# Mutating a minibinder against a HEPN domain protein

The surface this minibinder covers, on a HEPN domain-containing protein from Sulfolobaceae, is made of helices and a loop. Acidic side chains are scattered across it, alongside arginines, glutamines and exposed isoleucines.

Target sequence: MSGNRVRLLKKRALRFLDEAKRDLNEGYYDIGAFHVEQALQLYVKAVIFELFGKEYEGHGIRELISYLSKLLKENAYEDLAKKINELIAEYRQQLIAIEDAYIDSRYESIEYESEDLKPLIEVTEIIVKFLEEVVKIVKLG

Starting binder, with 63 residues and three helices: NITPKVKALIRKARRTQVEEGSEEALKVLREAYQEALRAGDREGMAVALFQYGRMARELALEQ

Folding the sequences together gives this model.
């Protein structure tokens, strides 16, 4: 995947995140939660390819982030891998909820409310910001 | 078509999972199933059981 293609995928991921924030403000909580899941999934996939040229075939958010951690560890970034593992553990419940939002949006489900969506957006922003820093560190050397 | 009380309990379970974790959410999902059963709400029973299974799996993975 070319560097230009990675940039486009990250742009698309961040657009999904912006859409989720608008959805929160407009009361579209079900679709907003779907957009959060799409944003985080796509962003992590883009980072994995950018740093290691790998494409992960699974769809689970926690699977993707764990795969990135494994690749970081295998490439001598053990401190970053440890921090990623700590993020997964700290936000396990929010990550479960993000993964569930994808499934819930595709089937008849109980409507989401603002308090369901807000924490998902917040955790996604935290993870994206952290992954931006990971990319900077790895590319620096 | 899920009864309002069952919907409220499933929403509560969703929030409980995020705030308190999988074990506490399972307790609320049992309440949702029991209420659906009491009300003859077959769709509510199915949704509560589905969510219970997913949450029980997550609790098992936590240990």
């Amino acid at each position: 995947m070319s560097g230009n293609r990675v940039r486009l995928l990250k742009k698309r991921a961040l657009r999904f995140l912006d859409e989720a924030k608008r959805d929160l403000n407009e009361g579209y909580y079900d679709i907003g939660a779907f957009h959060v899941e799409q944003a985080l999934q796509l962003y992590v996939k883009a980072v994995i390819f950018e740093l290691f040229g790998k494409e992960y075939e699974g769809h689970g958010i926690r699977e993707l982030i764990s795969y990135l951690s494994k690749l970081l560890k295998e490439n001598a970034y053990e401190d970053l891998a440890k921090k990623i593992n700590e993020l997964i553990a700290e936000y396990r419940q929010q990550l479960i909820a993000i993964e569930d939002a994808y499934i819930d949006s595709r089937y008849e489900s109980i409507e989401y409310e603002s308090e369901d969506l807000k924490p998902l957006i917040e955790v996604t922003e935290i993870i994206v910001k952290f992954l931006e820093e990971v990319v900077k560190i790895v590319k620096l050397g | 078509n899920i009864t309002p009380k069952v919907k409220a309990l499933i929403r509560k379970a969703r929030r409980t999972q995020v705030e308190e974790g999988s074990e506490e959410a399972l307790k609320v999902l049992r309440e949702a199933y029991q209420e659906a059963l009491r009300a003859g709400d077959r769709e509510g029973m199915a949704v509560a059981l589905f969510q219970y299974g997913r949450m029980a799996r997550e609790l098992a993975l936590e240990q």

All structures and effects on binding described here are computed predictions, not laboratory measurements. Each design adds mutations to the running best, initially the starting binder, and they carry forward only if it ranks higher. Mutations always refer to the binder.

## Q17->P/E58->K

Binder Q17 in helix 1 hydrogen-bonds to target Q93. Binder E58 in helix 3 forms salt bridges with target R62 and R92 and rests against I96. What happens with proline at 17 and lysine at 58?

The design ranks lower and has no reliable placement on the target. Proline may distort the helix while removing hydrogen bonds, and lysine probably repels the arginines.

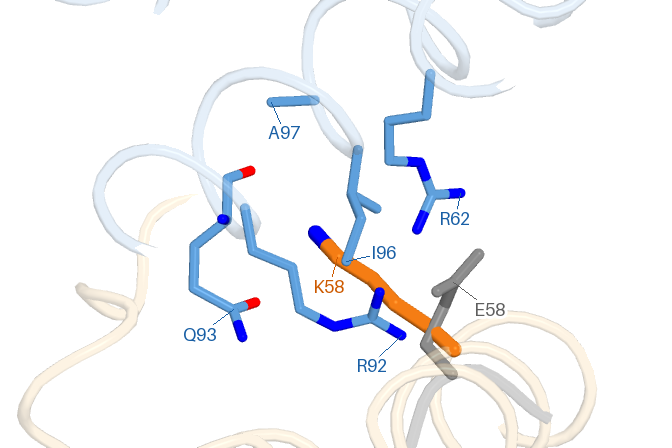
E58->K overlaid on the earlier pose near target R62 and R92, with the old side chain gray, the new one orange and target residues blue. The close-ups each come from a single predicted structure, whose polar contacts are dashed; some don't hold up in repeat predictions, and the text doesn't count them.

## I10->L/R11->N/V18->S

In helix 1, I10 and R11 lie against target I110, R11 also pairs with target E111, and V18 grazes target Q93, Q94 and A97. How do leucine, asparagine and serine compare?

The design ranks about the same, so the running best stays. The binder sits differently, and none of the new residues keeps a steady contact. With the pose changed, the tie says little about the value of the original contacts.

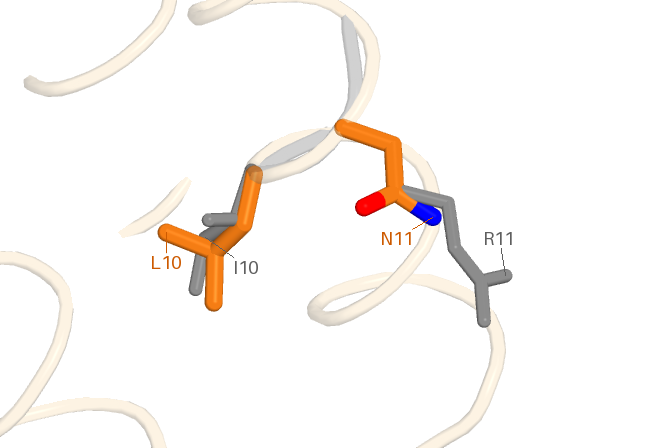
R11->N and I10->L, with the old binder overlaid on the new pose.

## E58->L/L61->V

Binder E58 pairs with target R62 and R92, while L61, a turn further along, brushes target R92. What follows from leucine at 58 and valine at 61?

This design ranks worse, and its pose is uncertain. Leucine could suit target I96 but cannot form salt bridges, which may be the cost. The smaller valine could also contribute.

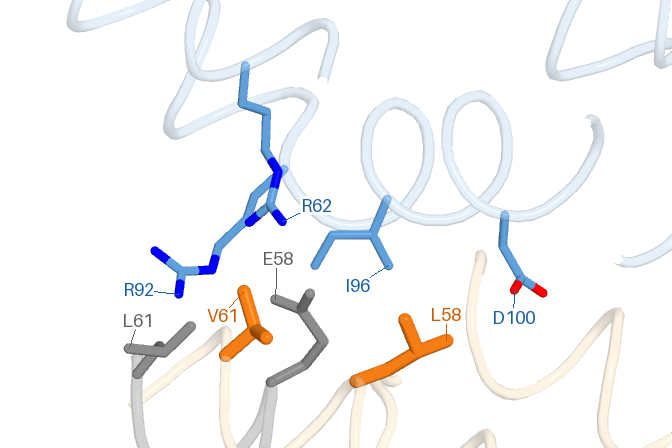
E58->L and L61->V near target R62, R92 and I96.

## R15->M/E43->H/E58->I

R15 in helix 1 pairs with target E113 and lies against E115. In helix 3, E43 has no steady partner and E58 meets the target arginines. How do methionine, histidine and isoleucine fare?

They rank lower, with no dependable pose. Removing salt bridges from both helices at once is a plausible cause.

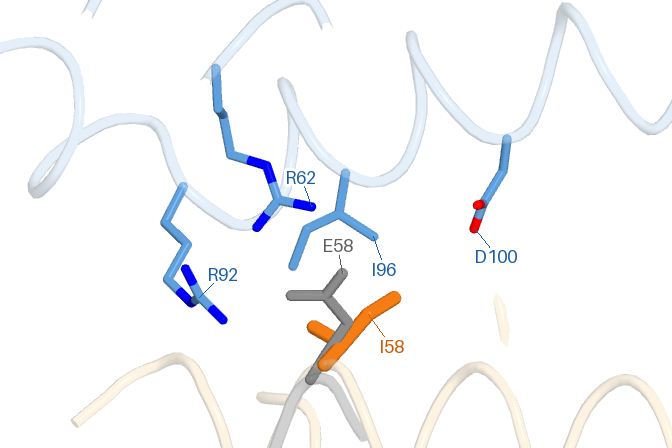
E58->I overlaid on the earlier pose near target R62, R92 and I96.

## L61->F/E62->L

Near the binder's C terminus, L61 skims target R92, while E62 forms a salt bridge with that arginine and a hydrogen bond with target Q93. What do phenylalanine and leucine do here?

The result ranks worse and cannot be placed with confidence. Added hydrophobic surface seems a poor substitute for the glutamate's polar contacts.

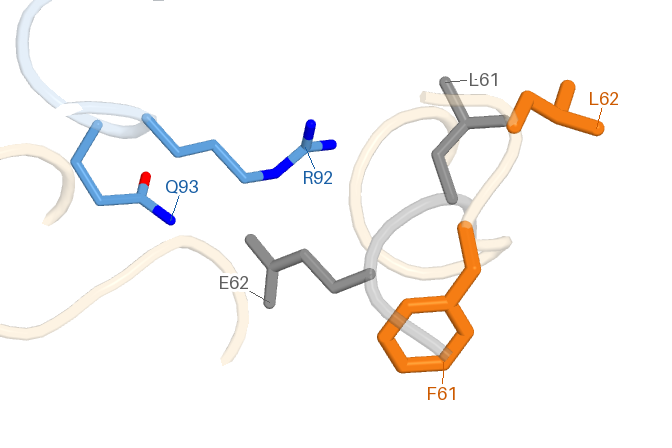
E62->L and L61->F overlaid on the earlier pose near target R92 and Q93.

## K7->R/R15->K

In helix 1, K7 rests on target I110, and R15 meets target E113 and E115. What if lysine and arginine trade places?

The swap ranks lower and leaves the pose in doubt. Charge is preserved, so side-chain reach or hydrogen-bond geometry probably matters at one or both positions.

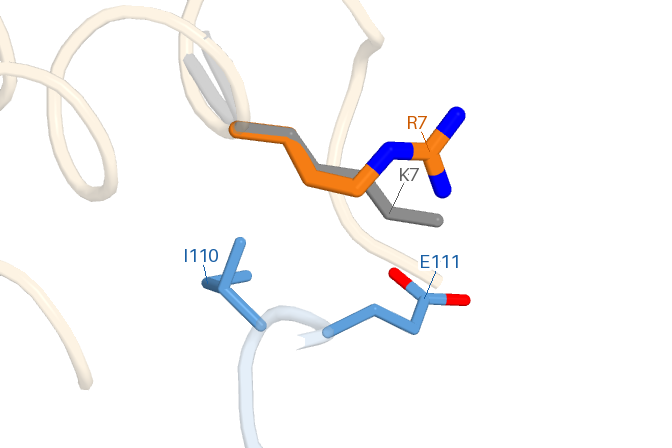
K7->R overlaid on the earlier pose near target I110 and E111.

## I10->M/E43->T/E58->Y

Binder I10 touches target I110, binder E43 lacks a steady contact, and binder E58 bridges target R62 and R92. Where do methionine, threonine and tyrosine leave the design?

It ranks worse, without a trustworthy pose. Loss of the acid at 58 is again a likely factor, although that mutation is never made alone.

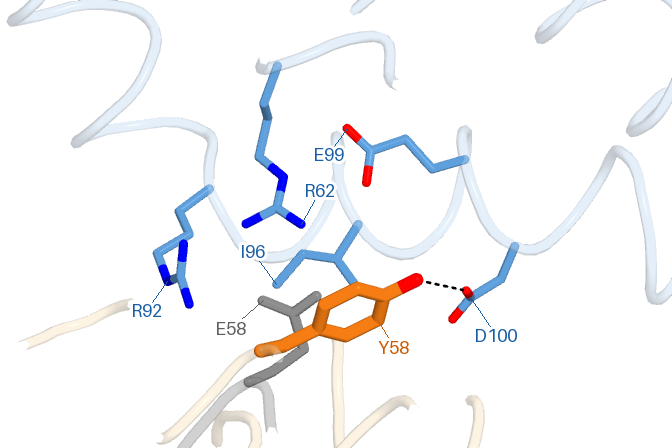
E58->Y near target R62, R92, I96 and E99.

## K7->F/E43->D

Binder K7 lies against target I110, while binder E43 has no regular partner. How does phenylalanine at 7 perform alongside a shorter acid at 43?

The pair ranks lower, and its placement is unreliable. A rigid ring may fit beside the target loop less easily than flexible lysine, though the aspartate could share the blame.

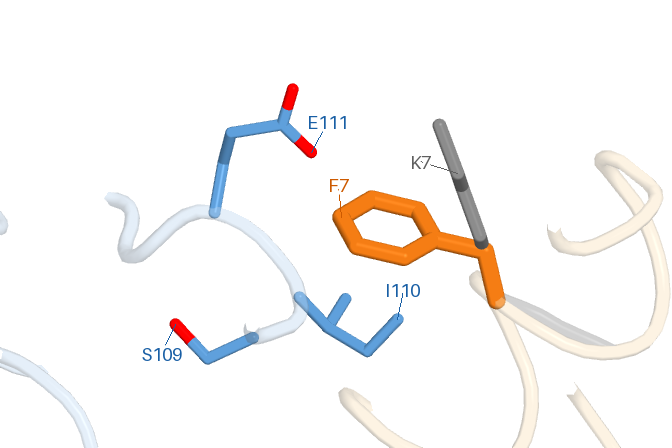
K7->F overlaid on the earlier pose near target S109, I110 and E111.

## S22->V/F50->R

S22 in helix 2 hydrogen-bonds to target Q93, and F50 in helix 3 makes no steady target contact. What comes of valine at 22 and arginine at 50?

The design ranks higher and becomes the running best. V22 only grazes target Q93 and I96, but R50 forms a salt bridge with target E108. Elsewhere, binder R11 gains contact with target E113, binder R15 pairs with target E115, and binder E43 hydrogen-bonds to target S109. A positive charge facing the acidic loop is the likeliest explanation, though valine's share is not isolated.

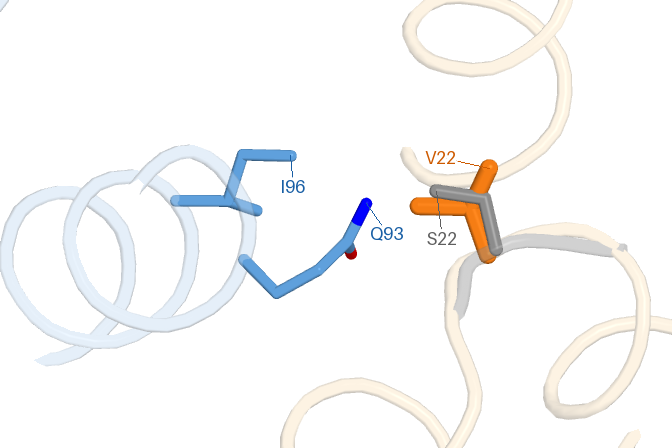
S22->V near target Q93 and I96.

## V18->Y/E62->L

Binder V18 lightly touches target Q93, Q94 and A97, and binder E62 bonds with target R92 and Q93. What is the effect of tyrosine at 18 and leucine at 62?

This combination ranks far worse, with no reliable pose. Tyrosine may crowd the target helix, while leucine gives up the salt bridge and hydrogen bond.

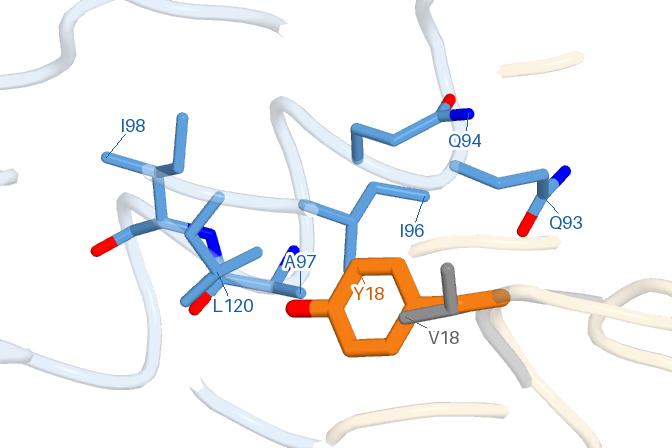
V18->Y overlaid on the earlier pose near target Q93, Q94 and A97.

## E19->K/R30->V

Neither E19 in helix 1 nor R30 in helix 2 steadily touches the target. How does the design rank with lysine and valine in their places?

It ranks far higher and takes over as the running best. Neither new residue has a steady target contact, so the contacts do not explain the gain. An effect on the binder's own fold or charge distribution is possible.

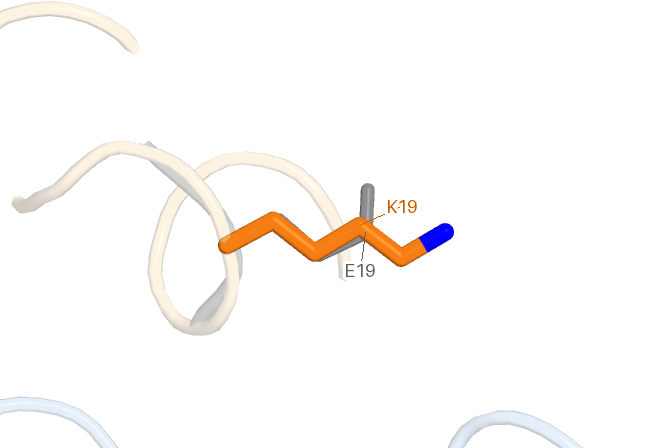
E19->K, with no target residue near enough to draw.

## E58->P/E62->D

Binder E58 and E62 both pair with target R92, and they also reach target R62 and Q93, respectively. What happens when they become proline and aspartate?

The design ranks far lower, and its position on the target is uncertain. Proline removes a charge and probably disrupts helix 3, while aspartate keeps its charge but may fall short of its partners.

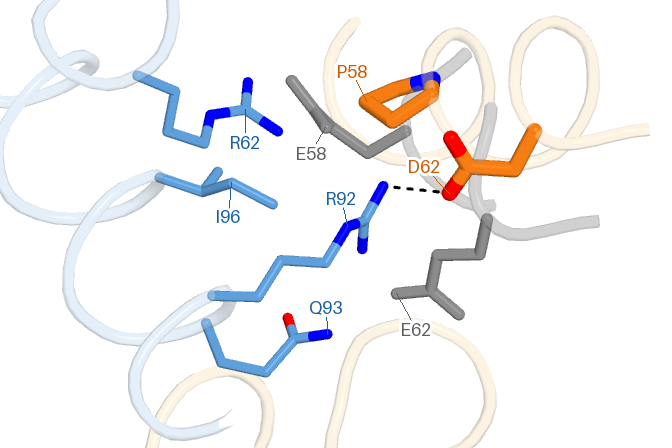
E58->P and E62->D near target R62, R92 and Q93.

## I2->V/Q51->Y/L59->Y

I2, in the binder's opening loop, touches target I110. In helix 3, Q51 just reaches target D104 and E108, and L59 has no steady contact. How do a valine and two tyrosines compare?

They rank better, giving a new running best. Y51 hydrogen-bonds to target D104 and lies against E108. V2 still meets target I110, Y59 has no steady partner, and binder V47 shifts from target E108 to I110. The ring and hydroxyl of Y51 offer the most visible explanation, but the other mutations may contribute.

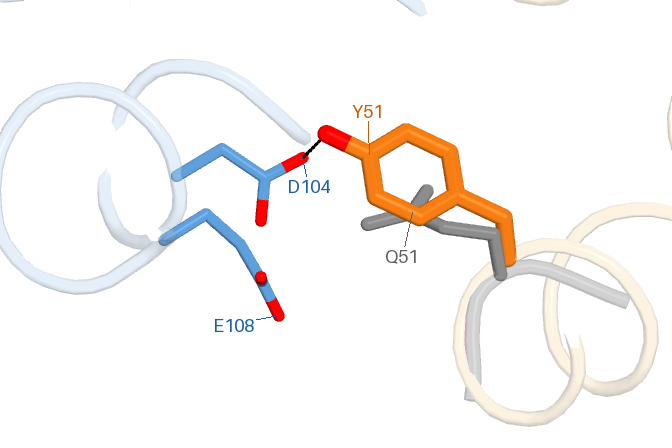
Q51->Y near target D104 and E108.

## V2->W/E62->K

Binder V2 sits against target I110, and binder E62 bonds with target R92 and Q93. What do tryptophan at 2 and lysine at 62 bring?

The result ranks far worse. W2 contacts target S109 and I110 and hydrogen-bonds to S109. K62 still touches target R92, without the salt bridge or the bond to Q93. Binder R14 gains packing with target I110 but loses it with D116, along with its bond to the E111 backbone, and binder Y51 loses its bond to target D104. Charge reversal probably hurts, and tryptophan may also unsettle the fit.

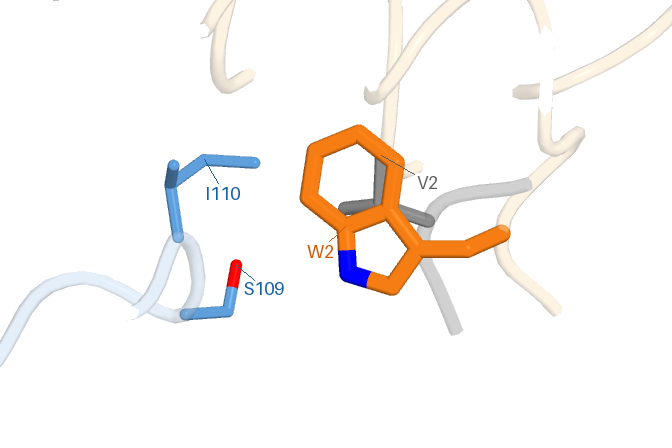
V2->W near target S109 and I110.

## V18->A/V22->K/E43->Q

These binder positions make only glancing contacts: V18 with target Q93, Q94 and A97, V22 with target Q93 and I96, and E43 with target S109. How do alanine, lysine and glutamine fare?

They rank far lower and yield no dependable pose. Such light contacts do not readily explain so large a drop. Lysine may be unwelcome near target R92, or the valines may support the binder's own packing.

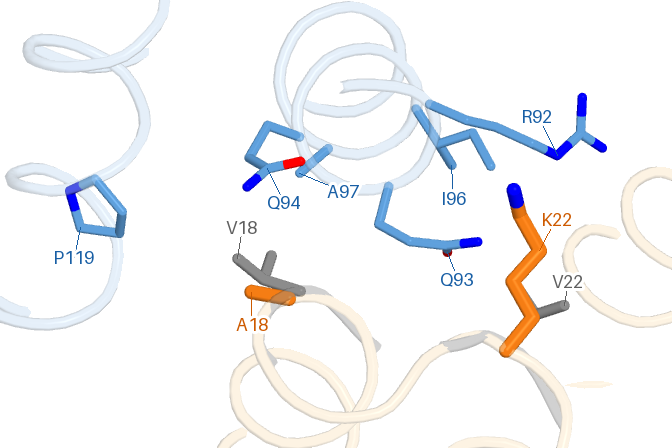
V22->K and V18->A overlaid on the earlier pose near target R92, Q93 and I96.

## R14->F/V18->L

R14 in helix 1 hydrogen-bonds to the backbone of target I110 and E111, lies against Y112 and pairs with D116. Binder V18 skims the target around Q93. What follows from phenylalanine and leucine?

The design ranks far worse. F14 touches only target I110, while L18 packs against target Q93, Q94 and P119. Target D116 gains a salt bridge with binder R11 but loses one with binder R15. Binder Q17 also loses contact with target I96, and binder Y51 its bond to target D104. The new packing apparently cannot replace arginine's polar network.

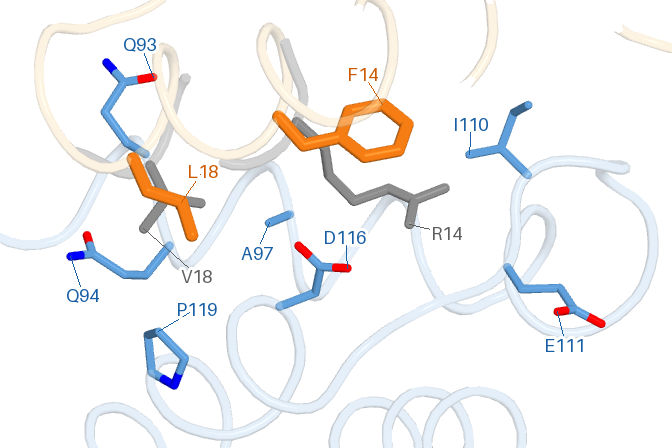
R14->F and V18->L near target Q93, I110, D116 and P119.

## Q17->K/R50->E

Binder Q17 hydrogen-bonds to target Q93 and touches I96, and binder R50 pairs with target E108. Where do lysine at 17 and glutamate at 50 leave the design?

It ranks far lower, with no convincing placement. Glutamate probably repels target E108, and lysine cannot both donate and accept hydrogen bonds as glutamine does.

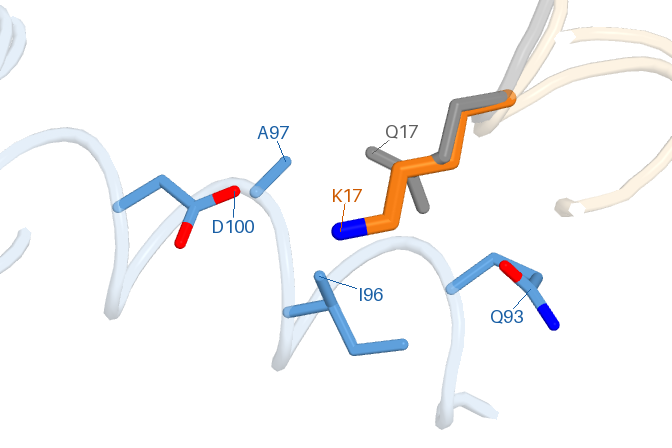
Q17->K overlaid on the earlier pose near target Q93, I96 and D100.

## R54->Y/L61->W

In helix 3, R54 forms salt bridges with target D100 and D104, while L61 brushes target R92. What happens with tyrosine and tryptophan?

This design ranks far worse. Y54 touches and hydrogen-bonds to target D100, and W61 still only grazes target R92. A neutral hydroxyl is probably a poor replacement for a positive charge between the aspartates.

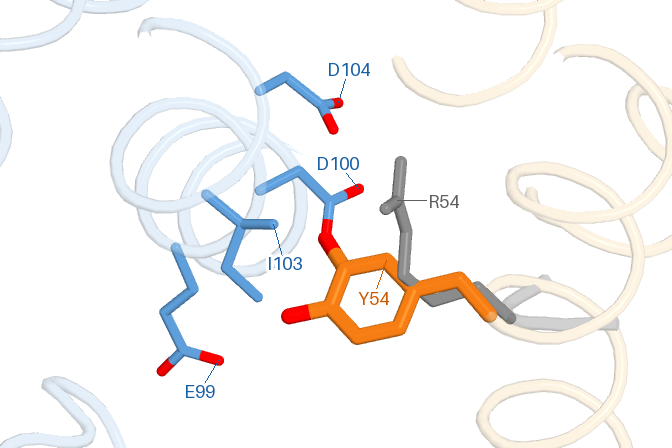
R54->Y near target D100, I103 and D104.

## What the target wants from a binder

The best design overall carries I2->V/E19->K/S22->V/R30->V/F50->R/Q51->Y/L59->Y. It ranks far higher than the start, and its interface is predicted with confidence.

Final sequence: NVTPKVKALIRKARRTQVKEGVEEALKVLVEAYQEALRAGDREGMAVALRYYGRMAREYALEQ

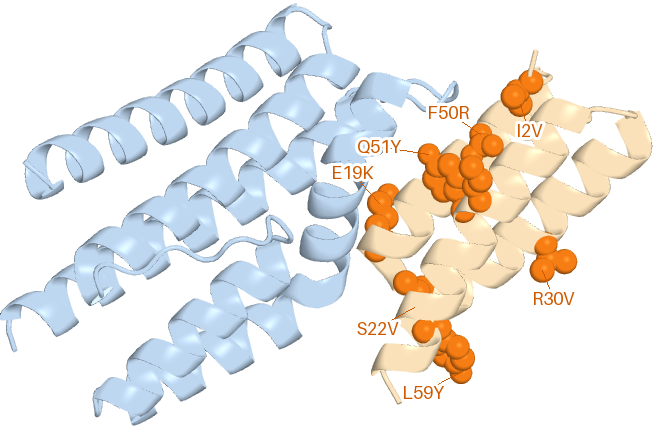
The final complex, with the target pale blue, the binder pale orange and side chains that differ from the start as orange spheres.

The predictions favor charges matched to each patch of the target. Binder R11, R14 and R15 face the acidic stretch of target E113, E115 and D116, with R11 and R14 also bonding to the loop backbone. Binder R50 meets target E108, and binder R54 meets target D100 and D104. Around target R62 and R92 the preference reverses, favoring glutamates at binder 58 and 62.

They also favor aliphatic surface around target I110, supplied by binder V2, K7, I10 and V47, and side chains that both pack and hydrogen-bond, as binder Q17 and Y51 do. Binder K19 and V30 are favored as a pair despite lacking steady target contacts.

Because the mutations come in groups, the preference at any single position is an inference. The pattern argues against reversing or removing paired charges, putting proline in the contacting helices, and trading the arginines at binder 14 and 54 for aromatic rings.